Nanobody design against a Paraburkholderia tail completion protein

Target, the tail completion protein from Paraburkholderia (possibly one domain of it): MNINPTLSTIENILQYVTNPALGQPTNPDQVAVTEPQPYDPATLGFFLGTGLNLDGESSNTQIIVYLRPPLEDVAQDGVNQVLIYERQPLSDMAGVGETVAVNSQMSVTEMLQAIAGALDVVDDAIAFVTPPEGQPASVQVDAYQSPLYLPGAVTITLNWT

Starting nanobody, numbered sequentially along the chain: EVQLVESGGGLVEAGGSLRLSCVASGLTFNLYSMAWFRQVPGQEREFVSHIGSSGGSTYYADSVKGRFTISRDNAKNAMYLQMNELKPDDTAVYYCAASLAYIKGGQNPEEYDFWGQGTQVTVSS

Backbone model:
């Protein structure tokens, strides 16, 4: 899956939705995505919706896009979209190892956005492992259960200006 | 029909322990993140703990961190809350909640699609 870091997590996912039952275009306010699961070919038989494998044999992730609120278990609902794709860890991003410039006027949110910019990742897909206090020399960020990136903390060196 | 059924509530002395259970039916349990919320009459629901669909991601309110442990058993369609070092302030109705959506942190009750009926926990001094 090609990720556009200027878009939100949901906007990135919706570029690949093809099932017309989710709207044309799909309205991000009317849908949600499941927590990502390991790709398992056996589970595709549970979903009556459209399945799309974006990355073929290298795919490691599956999600369901579905209408909110769900009336029943979405695994039994034919109006969803299954997406199958490859996620990469934050540690594979080209910007890993770069020092991030920050200053004392930045909020915690602004610092996270600066880090996401340096990593070239979607900012709503990452969070601090421990929110920074004072002026630490480094911090850790993780994608946790993001649909866009594999879990795994990375250490980011900060340059206080 | 999706049903979440809590059990294990009751009366306990301060400093004691309880284990809450939530059993789910009518859903593919391993796709859902799960949470515990609690509510005192006349107050808003308070976040207690959240667990991701695989059990690898857990989150706790500061007021319960270190005393409560959330867990799940996807083979039994069950989630648990081990509550240790109970205090009178822990007295509430405890609710099980489920969300299929990817959610970050899981602290907002509006993020959950299915709710149990609740189980009363009363901690006496």

All structures and all gains or losses in binding described here are computed, and none has been checked by measurement.

1. A101T+D113L changes CDR3, where the A101 backbone hydrogen-bonds to target Y66 and D113 rests against target P70. Against the target, this variant is predicted to perform worse than the current lead, the starting nanobody. It has no reliable pose. Branching at 101 or loss of charge at 113 could be responsible.

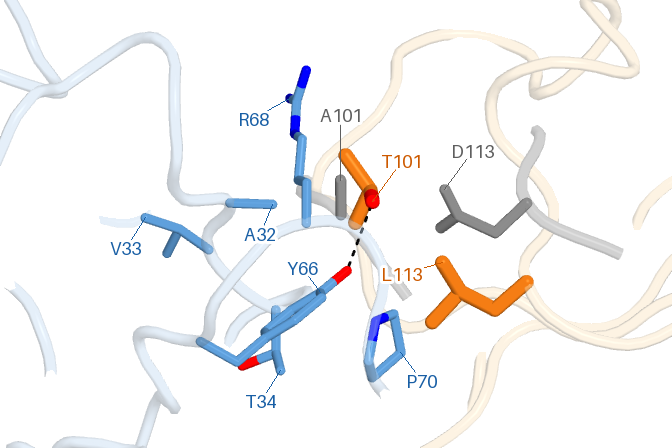
A101T+D113L near target Y66, R68 and P70, with old side chains in gray, new ones in orange and target residues in blue. Dashes in these pictures mark polar contacts in a single prediction; a bond that most other predictions lack is treated as absent in the text.

2. L27Y+S53E replaces a CDR1 leucine touching target D73 and a CDR2 serine hydrogen-bonded to target E35 and Q37. The variant probably binds worse, according to the prediction. Its placement is uncertain. A glutamate beside target E35 would invite repulsion, though the tyrosine may also contribute.

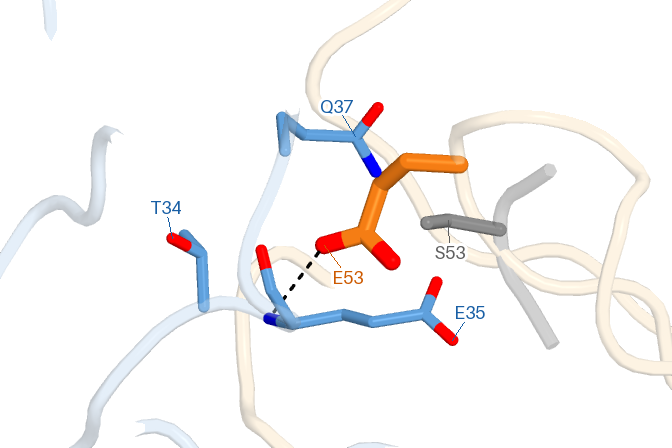
S53E with target T34, E35 and Q37.

3. T28P+L100M alters T28 in CDR1, which hydrogen-bonds to target D73 through backbone and side chain, and L100 in CDR3, which lies against target T34, Y66 and V74. The pair is expected to leave binding as is, and is not kept. M100 covers the same partly hydrophobic patch, P28 makes no lasting contact, and binder L31 loses target F47. The T28 bonds appear dispensable, unless methionine offsets their loss.

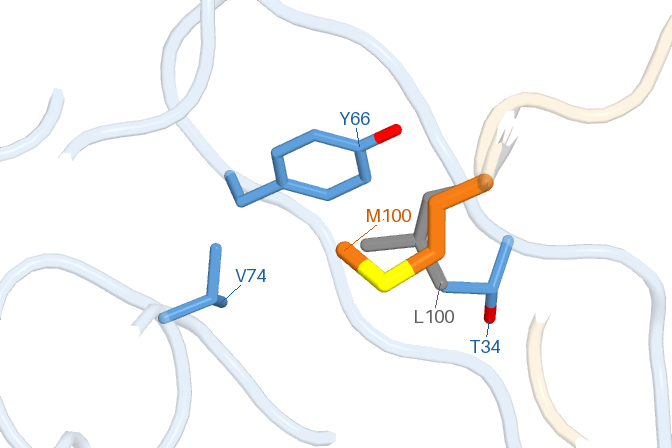
L100M with target T34, Y66 and V74.

4. A101P+I103V changes A101, with its backbone bond to target Y66, and its CDR3 neighbor I103, which has no stable contact. This variant is modelled as performing worse than the current lead. No dependable pose emerges. Proline lacks an amide hydrogen and restricts the backbone, which may disturb the loop here, but the valine's effect is not separated.

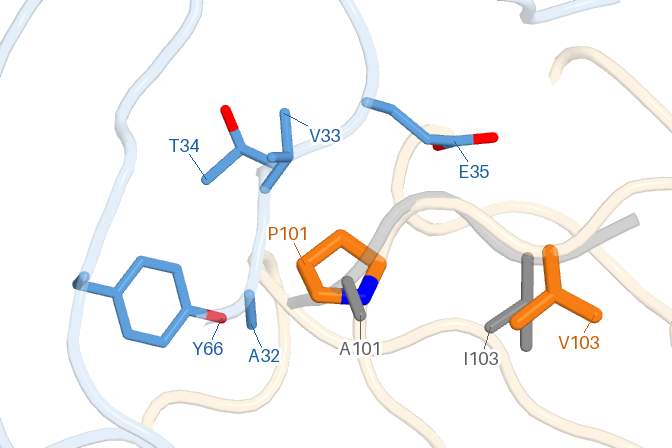
A101P+I103V with target V33, T34, E35 and Y66.

5. S53Y+D113M replaces the serine bonded to target E35 and Q37 and the aspartate beside target P70. The prediction is that it probably binds worse. The complex is poorly defined. An aromatic ring may crowd the serine's site, and methionine removes a charge near target R68.

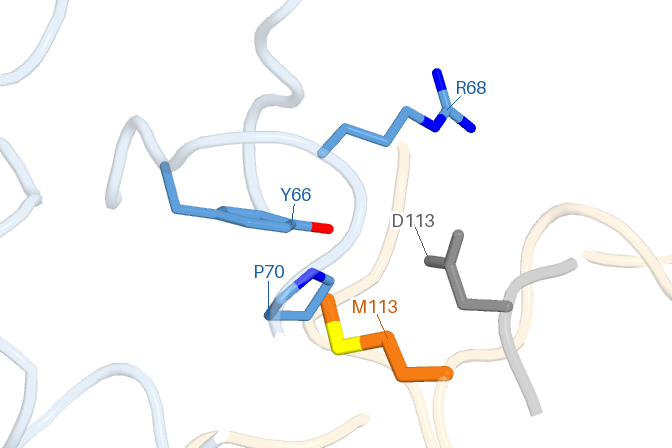
D113M with target Y66, R68 and P70.

6. Y32G+D113K changes Y32 in CDR1, which hydrogen-bonds to target D73, and D113, which touches target P70. Together they are expected to weaken binding. The nanobody finds no convincing position. Glycine gives up both ring and hydroxyl, while lysine brings positive charge toward target R68, and either could be costly.

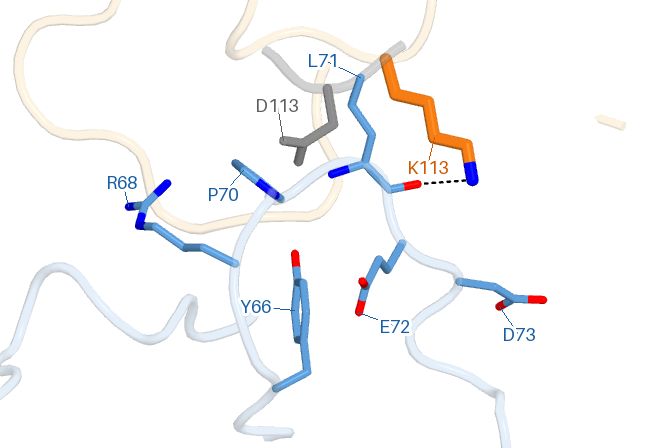
D113K with target R68, P70 and nearby residues.

7. Y32F+Y102I replaces two tyrosines. Y32 bonds to target D73, while Y102 in CDR3 pairs its backbone with target V33 and lies along target Q145, S146 and P147. Predicted performance is below that of the current lead, with no trustworthy pose. Phenylalanine cannot make the hydroxyl's bond, and isoleucine lacks a broad flat face, so both changes are plausible causes.

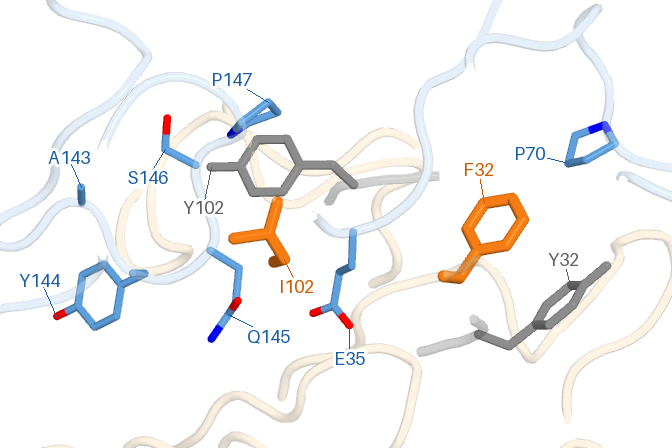
Y32F+Y102I with target E35, P70, Q145, S146 and P147.

8. S57K lengthens a CDR2 residue that only grazes target Q145. The variant probably binds about equally in the model, and the lead stands. K57 reaches target Y144, and binder S54 gains a hydrogen bond to target Q145. These additions may be too exposed to solvent to add much.

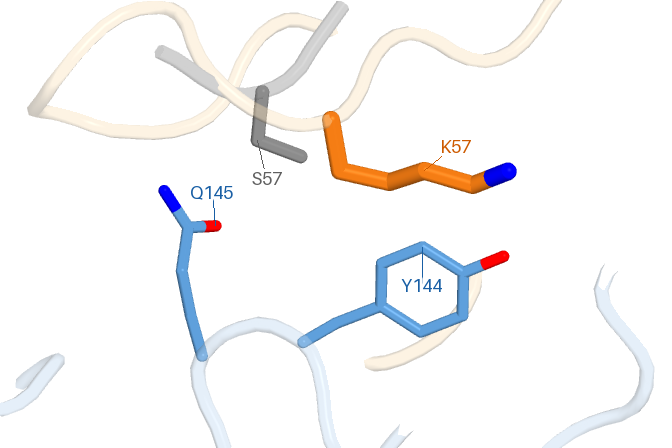
S57K with target Y144 and Q145.

9. Y32I+Y102K again changes the tyrosine bonded to target D73 and the one meeting target V33 and Q145 to P147. The pair is expected to weaken binding. Its pose is unreliable. As in variant 7, at least one tyrosine seems to supply something its replacement cannot, but which one is unresolved.

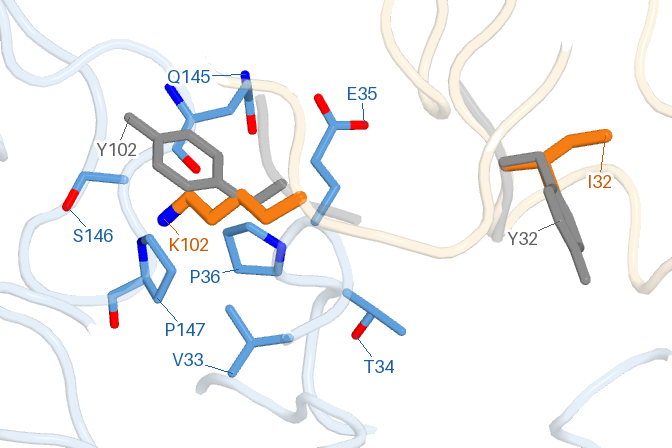
Y32I+Y102K, laid onto the earlier design's pose, with target V33, E35, Q145 and P147.

10. S53A+K104L changes the serine bonded to target E35 and Q37, along with K104 in CDR3, which bonds to the target I126 backbone and touches target A127. This variant is predicted to perform on par with the current lead and is not kept. A53 retains the backbone bond to target E35 and sits against that residue, while L104 meets target Y144. With variants 2 and 5, this suggests that small size matters more at 53 than the hydroxyl.

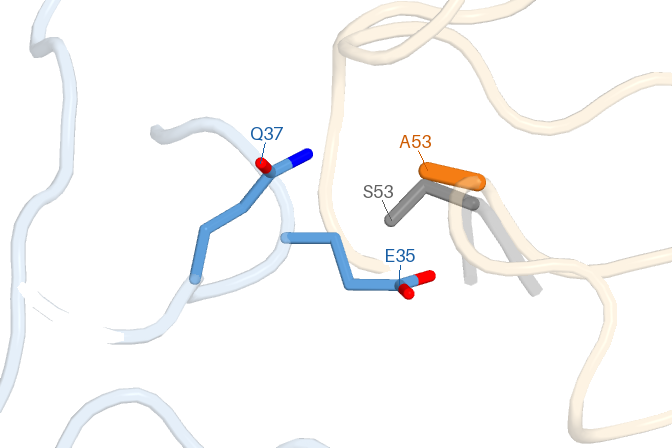
S53A with target E35 and Q37.

11. G52Y+G55D gives side chains to two CDR2 glycines. G52 only brushes target E35, and G55 has no persistent contact. The variant probably binds better, as computed, and becomes the current lead. Y52 lies against target E35 and Q145, and D55 hydrogen-bonds to target Q145. Binder S33 and S54 also gain hydrogen bonds to target E35. The pair seems to fill unused space and enclose the glutamate more fully, although neither change can be credited alone.

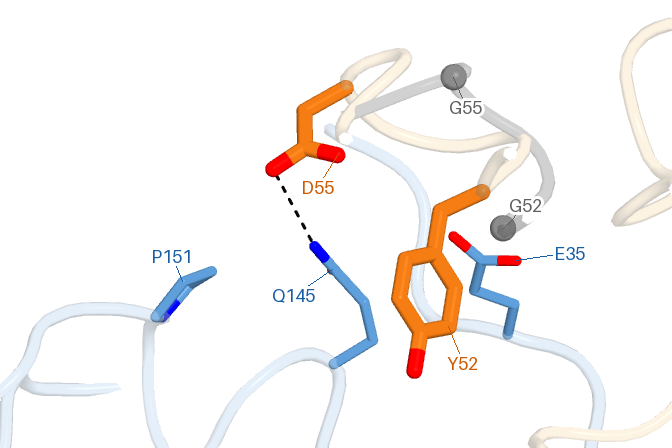
G52Y+G55D with target E35, Q145 and P151.

12. D113L changes an aspartate that, in the new lead, forms a salt bridge with target R68 as well as touching target P70. It is expected to weaken binding. No well-defined pose remains. Leucine is similar in size but uncharged, so the lost charge pairing is the likely cause. This also fits variants 1, 5 and 6, each of which removes the aspartate.

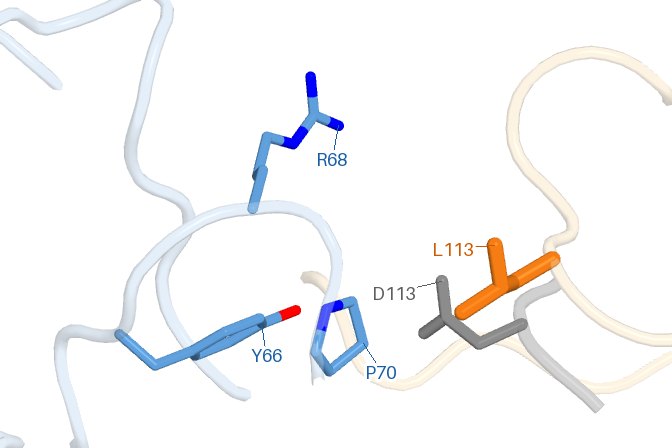
D113L with target Y66, R68 and P70.

13. S54A+Y102D changes S54, now hydrogen-bonded to target E35 and Q145, and Y102, which touches target E35 and Q145 to P147 and pairs with the target V33 backbone. The variant is predicted to perform far worse than the current lead. It cannot be placed with confidence. Removing a hydroxyl partner of target E35 while swapping a nearby ring for a negative charge probably leaves the glutamate poorly accommodated.

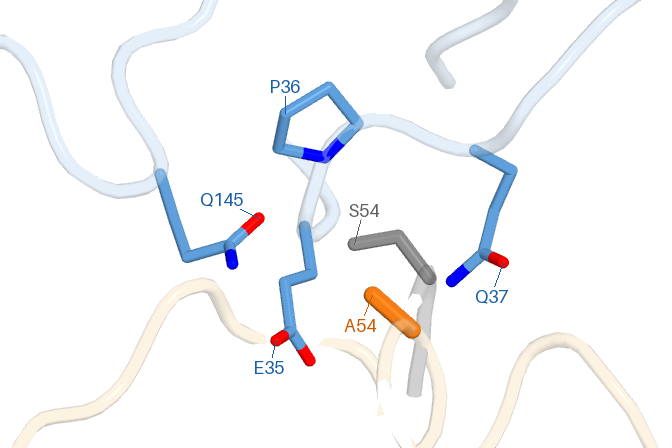
S54A with target E35, P36, Q37 and Q145.

14. Y59M replaces a CDR2 tyrosine in marginal contact with target Y144. Modelled binding is probably about equal, so the lead is unchanged. M59 has no regular partner, and binder L31 loses target F47. Position 59 appears to contribute little directly.

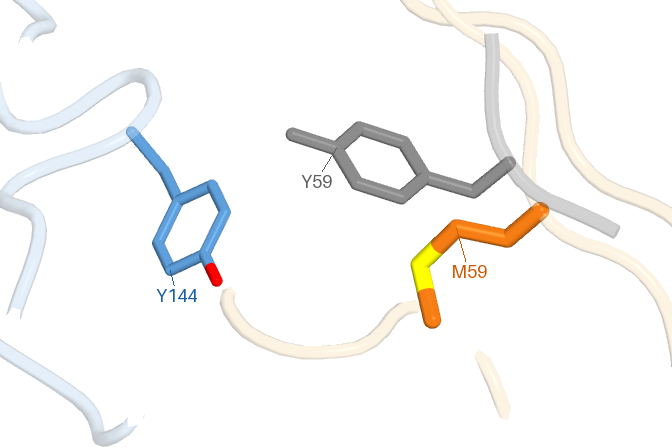
Y59M with target Y144.

15. L100P changes the CDR3 leucine lying against target T34, Y66 and V74. It is expected to improve binding greatly and is carried into the current lead. P100 keeps target Y66 and V74 and adds a backbone-to-backbone hydrogen bond with target E35. Binder Y32 gains a bond to the target V74 backbone, and binder F114 reaches target L71 and E72. The backbone bonds from binder A101 to target Y66 and from binder Y102 to target V33 disappear. Since flexible methionine brought no gain in variant 3, proline probably helps by holding the loop in a better-fitting shape.

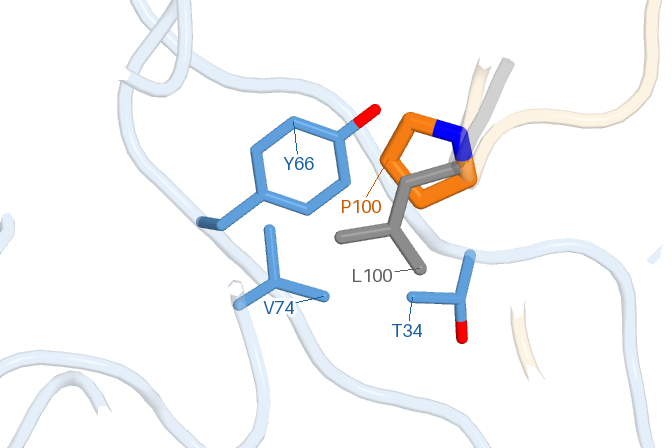
L100P with target T34, Y66 and V74.

16. L27Y+D55S changes the leucine touching target D73 and an aspartate that now sits close to the like charge of target E35. The variant probably binds far worse, by prediction. Y27 still touches target D73, and S55 hydrogen-bonds to target Q145. The A101 and Y102 backbone bonds return, while binder S54 and Y102 lose packing with target E35 and binder F114 loses target L71. This partly reverses the arrangement gained with proline, but the local contacts do not explain why. L27Y also appears in variant 2, making it a suspect without isolating it.

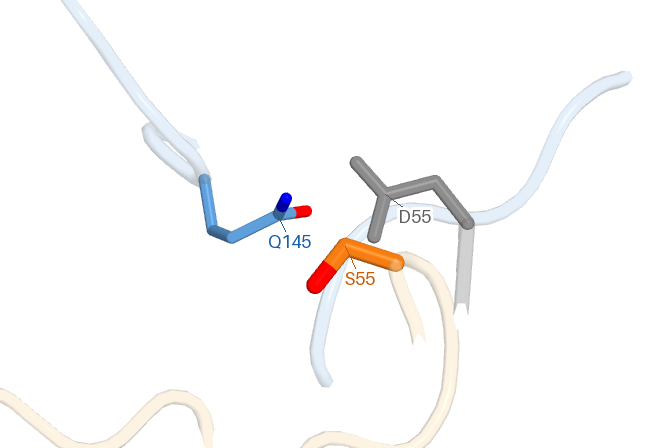
D55S with target Q145.

17. S53K+Y102N replaces the serine bonded to target E35 and Q37 and the tyrosine resting on target E35 and Q145. Predicted performance falls far below the current lead. The pose shifts, and neither new residue holds a contact. Binder S33 and Y52 lose target E35 and binder L31 loses target F47, though the backbone of binder E111 gains a bond to target R68. Lysine complements the glutamate's charge but may be too long for this site, and asparagine cannot match the ring's surface.

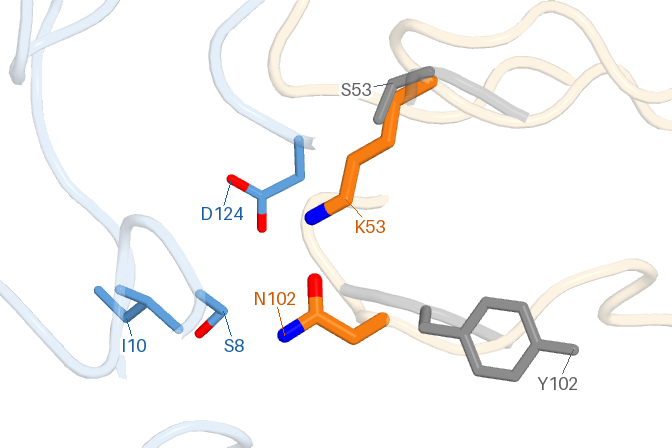
S53K+Y102N, with the old binder laid onto the new pose, near target S8, I10 and D124.

18. S33A+Y59L changes S33 in CDR1, which hydrogen-bonds to target E35, and Y59, which now has no consistent contact. The pair is expected to improve binding and joins the current lead. A33 only skims target E35, and L59 makes no lasting contact. Binder Y32 now also lies against target D73, and binder D55 no longer sits close to target E35. Relief of that repulsion may outweigh the lost bond. The neutral Y59M result points toward S33A, but neither change is tested alone.

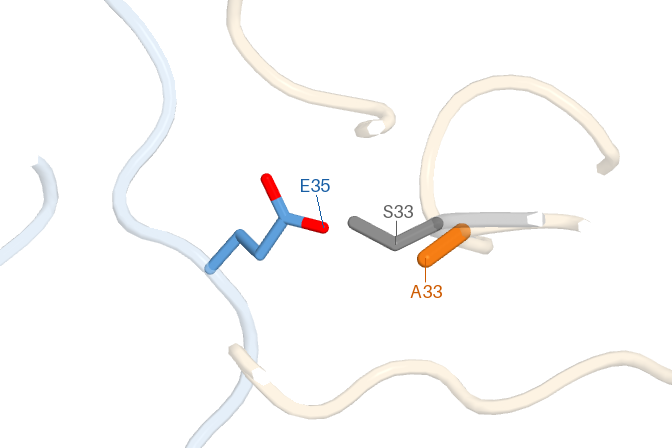
S33A with target E35.

The best design overall is variant 18, which carries S33A+G52Y+G55D+Y59L+L100P. It has a confidently modelled interface and is predicted to bind far better than the starting nanobody.

Final sequence: EVQLVESGGGLVEAGGSLRLSCVASGLTFNLYAMAWFRQVPGQEREFVSHIYSSDGSTLYADSVKGRFTISRDNAKNAMYLQMNELKPDDTAVYYCAASPAYIKGGQNPEEYDFWGQGTQVTVSS

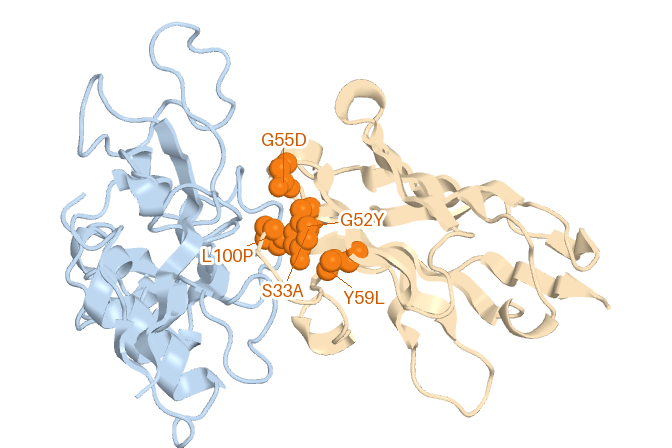
The whole final complex, with the target in pale blue, the binder in pale orange and side chains that differ from the start as orange spheres.

The predictions favor a binder that surrounds target E35 and Q145 with rings and small polar residues. Binder Y52 and Y102 supply the rings, S53 and S54 hydrogen-bond to the glutamate, and S54 and D55 bond to the glutamine. Position 53 appears to need a small side chain, and alanine serves at 33.

Along target Y66 to A75, the predictions favor a rigid proline at binder 100 against target Y66 and V74, and an aspartate at binder 113 paired with target R68. These have the clearest support, since each position is tested by a single change. Binder F114 covers target P70 to E72, binder L27, T28 and Y32 gather around target D73, and binder L31 lies against target Q37, F47 and A75. Positions 28, 57, 59 and 104 appear more tolerant.

The predictions disfavor removing the negative charge at 113. They also disfavor large or charged residues at 53, replacing Y32 or Y102, tyrosine at 27, and threonine or proline at 101, although all of that evidence comes from paired changes. Added contacts alone do not ensure a predicted gain, and the largest step comes from a change that seems to reshape CDR3 while giving up some of its original hydrogen bonds.